Reading a Minibinder Interface on a PIN-Family Toxin

A single tyrosine stands out on the surface considered here, a ring ready to be covered in a neighborhood crowded with arginine and lysine. It belongs to a putative PIN-family toxin, the toxin half of a toxin-antitoxin system, from Parapedobacter. Proteins of this family are typically ribonucleases. Every structure and every verdict on binding below was computed; nothing was measured.

Target sequence: MARSHKKALVIDTNWYISATINRASRRTLYNLLSNPMYTILYCDELIEEYKAVILRDKFKKYIRLQQAKRFIELIIPILSFVKIKSDVRASRDSNDNYLLSLSKDGAADYLITGDPDLLVLKQYGQTKILTMKEFLEI

The tyrosine is the target's Y62. Around it lie basic residues (R23, R26, R27, K58, K61, R64, R70) and greasy or aromatic ones (I21, Y30, F59, F71, L74, I78), nearly all on helices. The binder was a 64-residue minibinder.

Starting binder sequence: LSFAERLRRIKRHYRDTQPELRANWRALYASGDADPEVEAYYEMGGSTPEDDDADDSEWADDDQ

A model of the two together, with the target as the first chain:
């Protein structure tokens, strides 16, 4: 009956970092990006955190900076941008509040994360909070 | 740029970077220089370096 019902997903910044260096994480991300039933949300704060991590010297032993930058630059045009407006303080770790803000302001159906401080919430508004493994089992 | 072409470029970037990434990873493991933080990000995906060898044929070039 509904013409189209895409699920809106927020994927934790840490998965994008993992996908930069790990084949299985990258393949999982690719499969989600290519699935027409999903809209994957992002915000400026997510990209800023990704860059802050991937630019650390410890990553240079694994992947050249230009290649890491190219990876995220190829992905961003497929993602759906949200300008965050909400000031969410539900997580014990304030560094994670932008993922909750993104989920709220983007009307996300799922927030996919491995972060225990987010997972303990189980949900936030309409957004279910679960691991990637749990999401892929749905 | 079309959605399909964007996906092909992601796949091609993976294929172009994977050999160097795998070689760097294996060398750091062999020398004991693997970084625990970077290793934790690697392990989120659930694969091992040995698993990475098995997958390249499944990502056949499709940009004909």
């Amino acid at each position: 009956m509904a013409r189209s019902h895409k699920k809106a997903l927020v994927i934790d910044t840490n998965w994008y970092i993992s996908a930069t260096i790990n084949r299985a994480s990258r393949r999982t991300l690719y499969n989600l990006l290519s699935n027409p039933m999903y809209t994957i949300l992002y915000c400026d704060e997510l990209i800023e955190e990704y860059k802050a991590v991937i630019l650390r010297d410890k990553f240079k032993k694994y992947i050249r900076l230009q290649q890491a930058k190219r990876f995220i630059e190829l992905i961003i045009p497929i993602l759906s941008f949200v300008k965050i407006k909400s000031d969410v303080r539900a997580s014990r770790d304030s560094n994670d509040n932008y993922l909750l803000s993104l989920s709220k302001d983007g009307a996300a159906d799922y927030l996919i994360t491995g972060d225990p401080d987010l997972l303990v919430l189980k949900q936030y508004g309409q957004t279910k909070i679960l691991t990637m493994k749990e999401f892929l089992e749905i | 740029l079309s959605f399909a072409e964007r996906l092909r470029r992601i796949k091609r970037h993976y294929r172009d970077t994977q050999p160097e990434l795998r070689a760097n990873w294996r060398a750091l493991y062999a020398s004991g220089d693997a970084d625990p933080e970077v290793e934790a990000y690697y392990e989120m995906g659930g694969s091992t370096p040995e698993d990475d060898d098995a997958d390249d044929s499944e990502w056949a070039d499709d940009d004909q």

In the starting model, the binder's first helix lay along much of this surface, its second helix reached the target's N14, I17 and K58, and its acidic tail approached R23 and R27. Each variant below was built on the incumbent, the best design so far, and replaced it only if it was predicted to bind better.

The first variant carried two edits, F3V and Y41S. F3, near the start of the first helix, rested against the target's S34. Y41, on the second helix, lay against N14, I17, V53 and F59, and its backbone hydrogen-bonded to S18. The variant is expected to be a much weaker binder, so the incumbent stayed. V3 moved to I78, S41 kept only marginal contact, and the whole binder shifted. Serine is probably too small to fill the space a tyrosine ring had occupied, though the pairing with F3V leaves the blame unassigned.

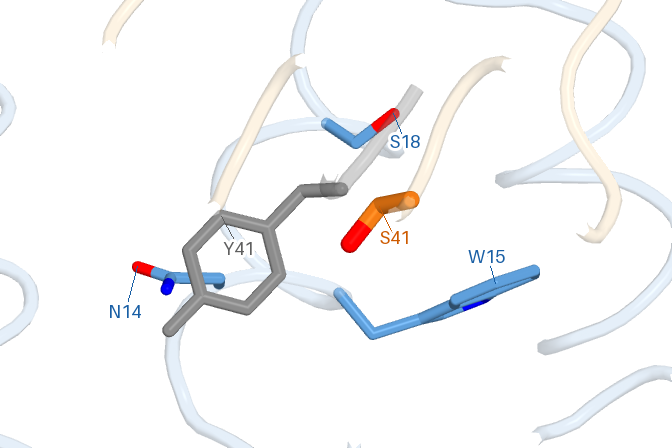
Close-up of Y41S, with the old side chain in gray, the new one in orange and the target's N14, W15 and S18 in blue; the old binder is laid onto the new pose. Throughout, dashed lines are the polar contacts of just the one model drawn; only those that persist from model to model count as bonds in the text.

T17Y came next. T17, on the first helix, sat against the target's Q67. With the larger tyrosine there, the variant is expected to be a weaker binder than the incumbent, which was kept. Y17 still touched Q67, but the binder's Y14 lost its contact with R23, and the binder's R22 came near that same arginine, like charge facing like. The added bulk may have disturbed the neighboring contacts.

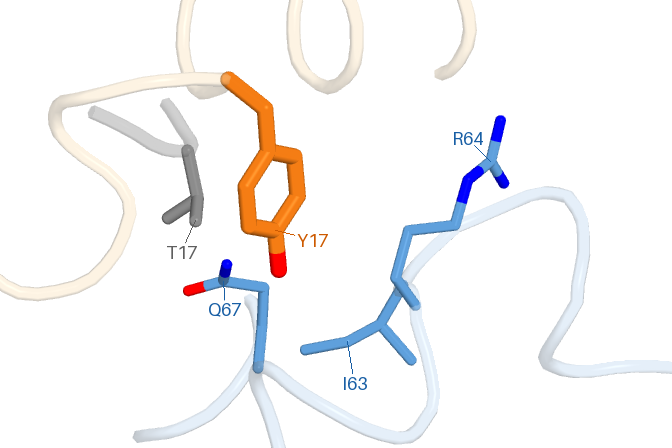
Close-up of T17Y with the target's I63, R64 and Q67, the old binder laid onto the new pose.

E37L addressed the second helix, where E37 formed salt bridges with the target's R56 and K58. This variant is expected to be a much weaker binder, and the incumbent stood. The model did not settle on a trustworthy placement, so no new contacts can be read from it. A plausible reason is that leucine has no charge to offer two basic partners.

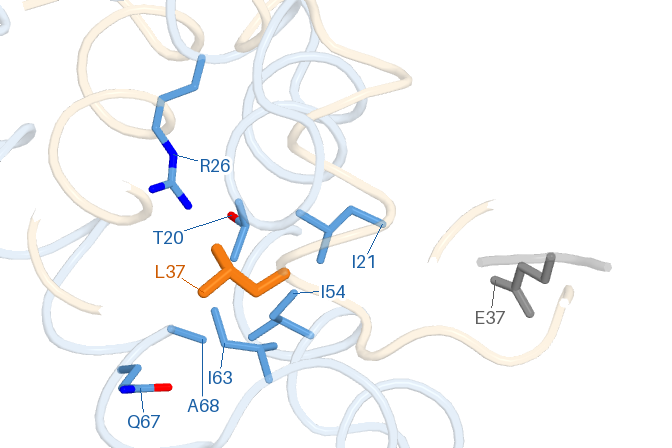
Close-up of E37L, the variant laid onto the earlier design's pose, with the target's T20, I21, R26, I54, I63, Q67 and A68.

The same glutamate, with the same two salt bridges, was then replaced by arginine: E37R. It too is expected to be a weaker binder than the incumbent, though the predicted loss was less severe than with leucine. R37 found no lasting partner, the binder shifted, and L21 and W25 both left the target's Y62. The missing negative charge could account for both results at this position; the contacts do not show why leucine fared worse.

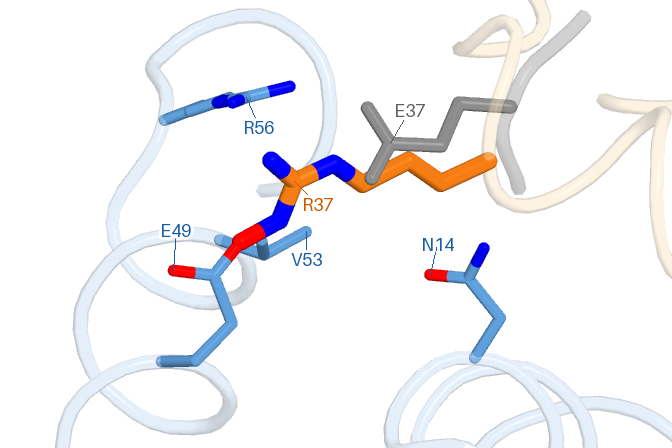
Close-up of E37R with the target's N14, E49, V53 and R56, the old binder laid onto the new pose.

Two neighboring edits on the first helix followed, H13F and Y14F. The side chain of H13 hydrogen-bonded to the backbone of Q67 and lay against R70, F71 and L74; Y14 touched R23 and R26. The double variant is expected to be a stronger binder, and it became the incumbent, so both phenylalanines were carried forward. F13 kept its predecessor's neighbors and added contact with the Q67 side of the site, while F14 met R26, Y30 and F71. Two nonpolar rings probably suit the greasy, aromatic stretch around F71 and L74, but the edits were never separated, so the credit is shared.

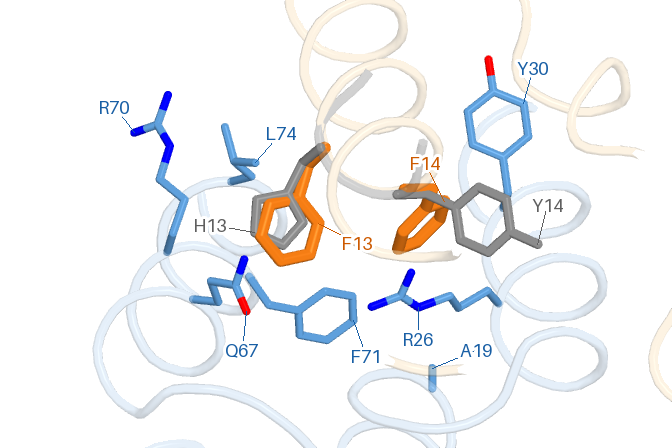
Close-up of H13F and Y14F with the target's A19, R26, Y30, Q67, R70, F71 and L74.

F3L returned to the start of the first helix, where F3 touched S34. The variant is expected to bind about as well as the incumbent, which was retained. L3 leaned on I78 instead. One nonpolar side chain seems to have served as well as another here.

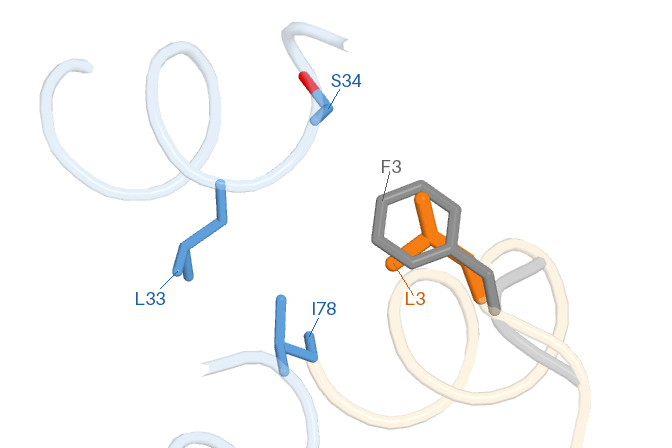
Close-up of F3L with the target's L33, S34 and I78.

W59L altered the loop near the binder's end, where W59 lay across R26, R27 and Y30. Despite the loss of a large ring, no real change in binding is expected, and the incumbent remained. L59 only grazed R27, and the binder's T17 lost a hydrogen bond to R26. The tryptophan's broad contact apparently contributed little.

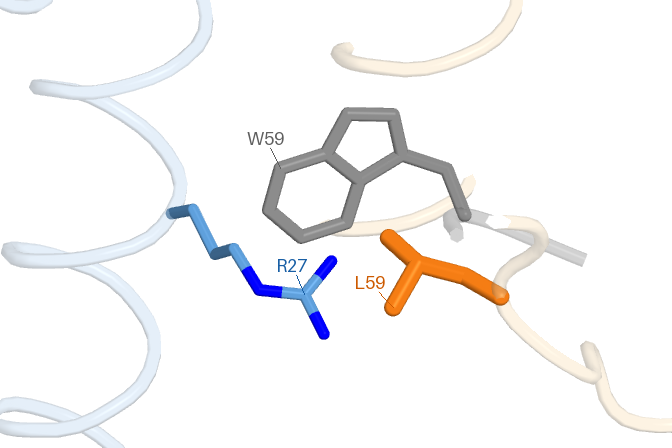
Close-up of W59L with the target's R27, the old binder laid onto the new pose.

The next variant combined F14V with A34L. F14 was one of the newly adopted phenylalanines, against R26, Y30 and F71; A34, in the loop between the first two helices, was only marginally near Y62. Together the edits are expected to make a much weaker binder, and the incumbent held. L34 did gain contact with Y62, but V14 retained only a backbone hydrogen bond, to Q67. Valine is likely too small to replace the phenylalanine ring, although A34L may also have done harm.

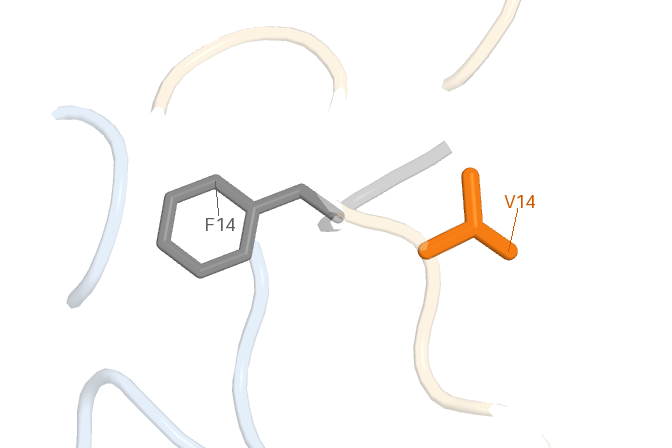
Close-up of F14V, the old binder laid onto the new pose, with no target residue close enough to be drawn.

D56Y removed an acid from the tail, where D56 formed a salt bridge with the target's R23. The variant is expected to be neither stronger nor weaker than the incumbent, which was kept. Y56 made no lasting contact. The binder's E58 also paired with R23, which may explain why one acid could be spared.

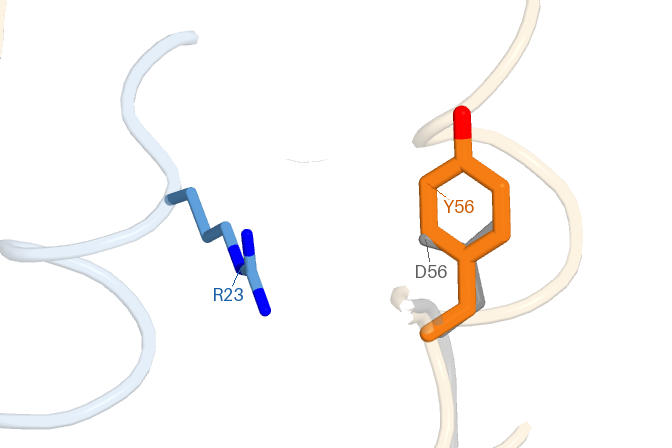
Close-up of D56Y with the target's R23.

W25R changed a first-helix residue beside the distinctive tyrosine. W25 lay against Y62, and its side chain hydrogen-bonded to the backbone of I21. The arginine variant is expected to be a stronger binder; it became the incumbent, and W25R joined H13F and Y14F. R25 still covered Y62, while elsewhere E20 gained a hydrogen bond to Q67 and E39 one to Y62. Arginine can rest against an aromatic ring and still keep its charge in water, which may suit this spot, but the contacts alone do not establish why it surpassed tryptophan.

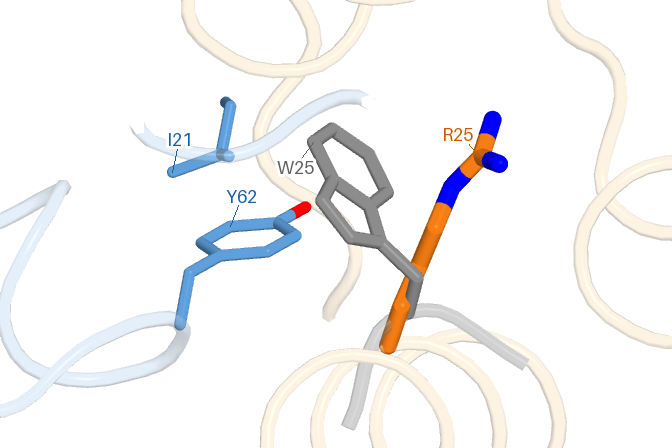
Close-up of W25R with the target's I21 and Y62.

D35Q and A54V were tried together. D35, in the loop before the second helix, touched K58 and made a backbone hydrogen bond to Y62; A54, in the tail, touched R23. The pair is expected to be a much weaker binder, so the incumbent stayed. Q35 lost its hold on the target, V54 hardly met R23, and the binder shifted, with R25 leaving Y62. Losing a negative charge beside K58 may have hurt, but the two edits cannot be told apart.

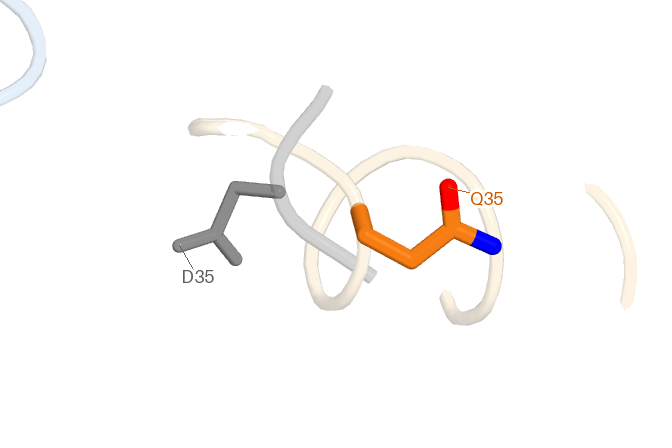
Close-up of D35Q, the old binder laid onto the new pose, with no target residue close enough to be drawn.

F3L was repeated, now on the incumbent carrying W25R. F3 again touched S34. Once more the variant is expected to bind about equally well, and the incumbent was unchanged. L3 again turned to I78, consistent with a position that accepts either nonpolar side chain.

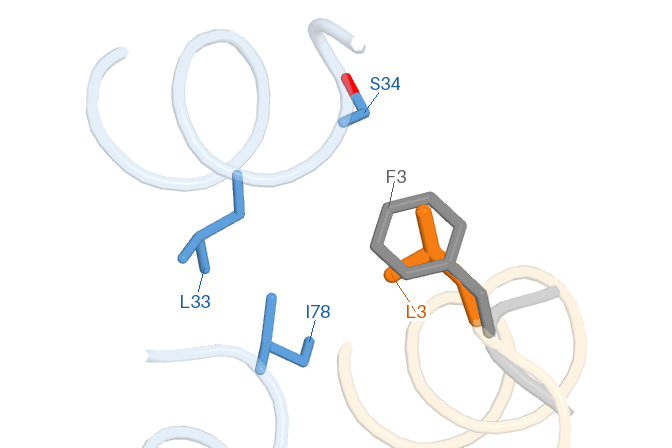
Close-up of F3L, in the later incumbent, with the target's L33, S34 and I78.

D53E lengthened an acid on the short third helix. D53 had no lasting contact with the target, and neither did E53. Binding is expected to be essentially unaltered, and the incumbent stayed. The edit kept the charge and lay away from the interface, so little change is unsurprising.

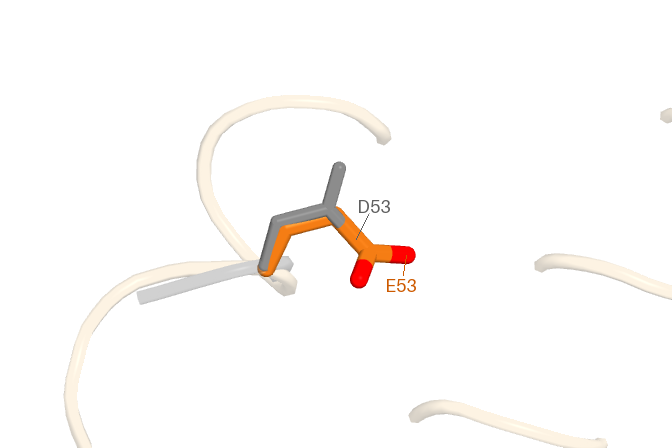
Close-up of D53E, with no target residue close enough to be drawn.

F3L then appeared alongside S47Y. F3 touched S34, and S47, in the loop after the second helix, hydrogen-bonded to N22. The pair is expected to match the incumbent, not surpass it, so the incumbent was kept. L3 met I78 and Y47 lay against N22, while the binder's I10 lost Y30. Contact with N22 survived in another form, which may be why little changed.

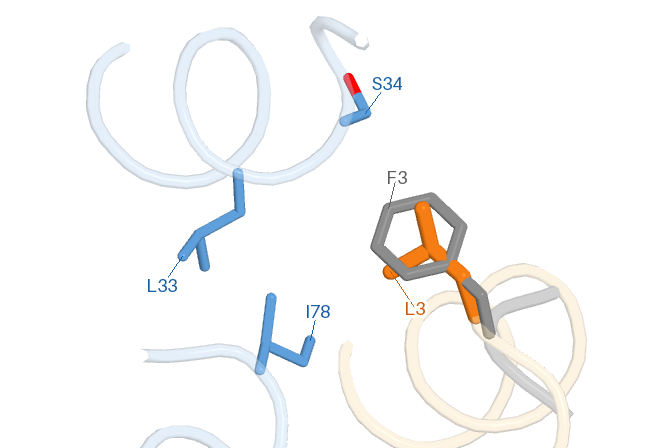
Close-up of F3L, from the variant that also carried S47Y, with the target's L33, S34 and I78.

L7M and G45S were also paired. L7, on the first helix, nestled among Y30, L33, S34 and I78; G45, at the end of the second, was only loosely near the target. The variant is expected to be on a par with the incumbent, which remained. M7 kept all four neighbors, and S45 gained hydrogen bonds to N22 and S25, while Y41 lost one to N14. Methionine, like leucine, is nonpolar and of similar size, which probably explains its easy fit.

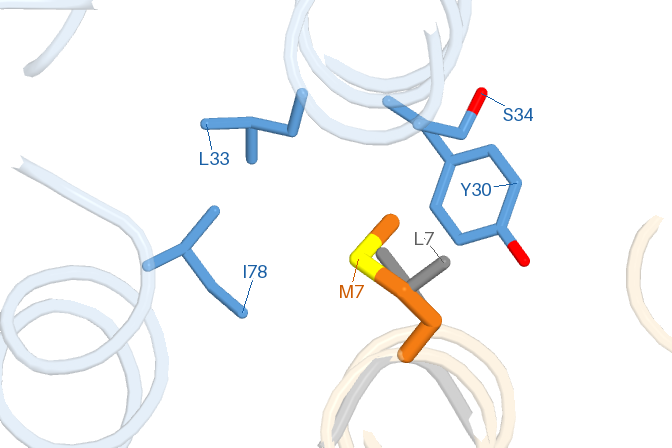
Close-up of L7M with the target's Y30, L33, S34 and I78.

S47Y was tested alone as well. S47 again hydrogen-bonded to N22. The variant is expected to bind about as well as the incumbent, which was not replaced. This time Y47 had no lasting contact, so the serine's hydrogen bond was probably worth little.

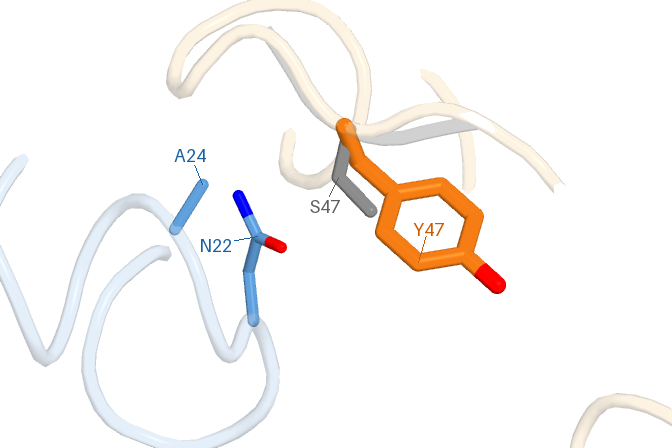
Close-up of S47Y with the target's N22 and A24.

The best design overall was therefore the start plus H13F, Y14F and W25R, and it is expected to be a much stronger binder than the start.

Final binder sequence: LSFAERLRRIKRFFRDTQPELRANRRALYASGDADPEVEAYYEMGGSTPEDDDADDSEWADDDQ

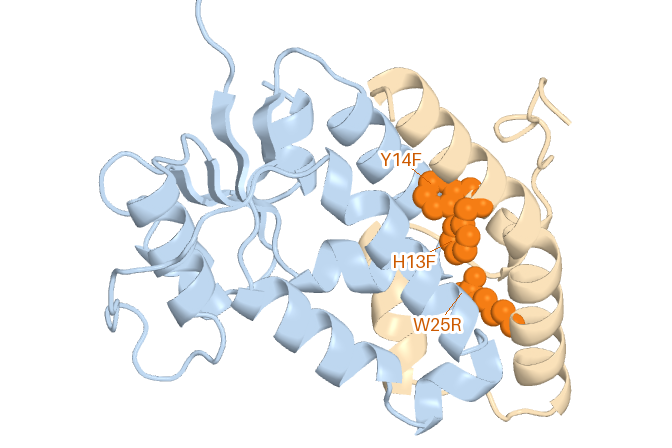
The whole final complex, with the target in pale blue, the binder in pale orange and the side chains that differ from the start as orange spheres.

For this target, the predictions favor a first helix that presents nonpolar bulk to the stretch from Y30 to L74 and I78. Phenylalanines at 13 and 14 were favored as a pair, and shrinking 14 to valine coincided with a large predicted loss, though A34L came with it. Position 7 appears to want a medium-sized nonpolar side chain, and position 3 accepts phenylalanine or leucine. At 17, beside Q67, threonine is preferred to bulky tyrosine. At 25, against Y62, arginine is preferred to tryptophan.

On the second helix, the clearest demand is for an acid at 37, facing K58: both a nonpolar and a basic replacement were predicted to weaken binding. Tyrosine at 41 probably matters for filling the space near N14, I17 and F59, and aspartate at 35 may matter beside K58, but each was tested only with a second edit. The tail looks more forgiving. Its acids suit R23, yet D56 could be replaced without a predicted penalty, as could W59 and, in the preceding loop, S47. The predictions therefore advise against removing the acid at 37 or crowding position 17, and urge caution about small side chains at 14 and 41.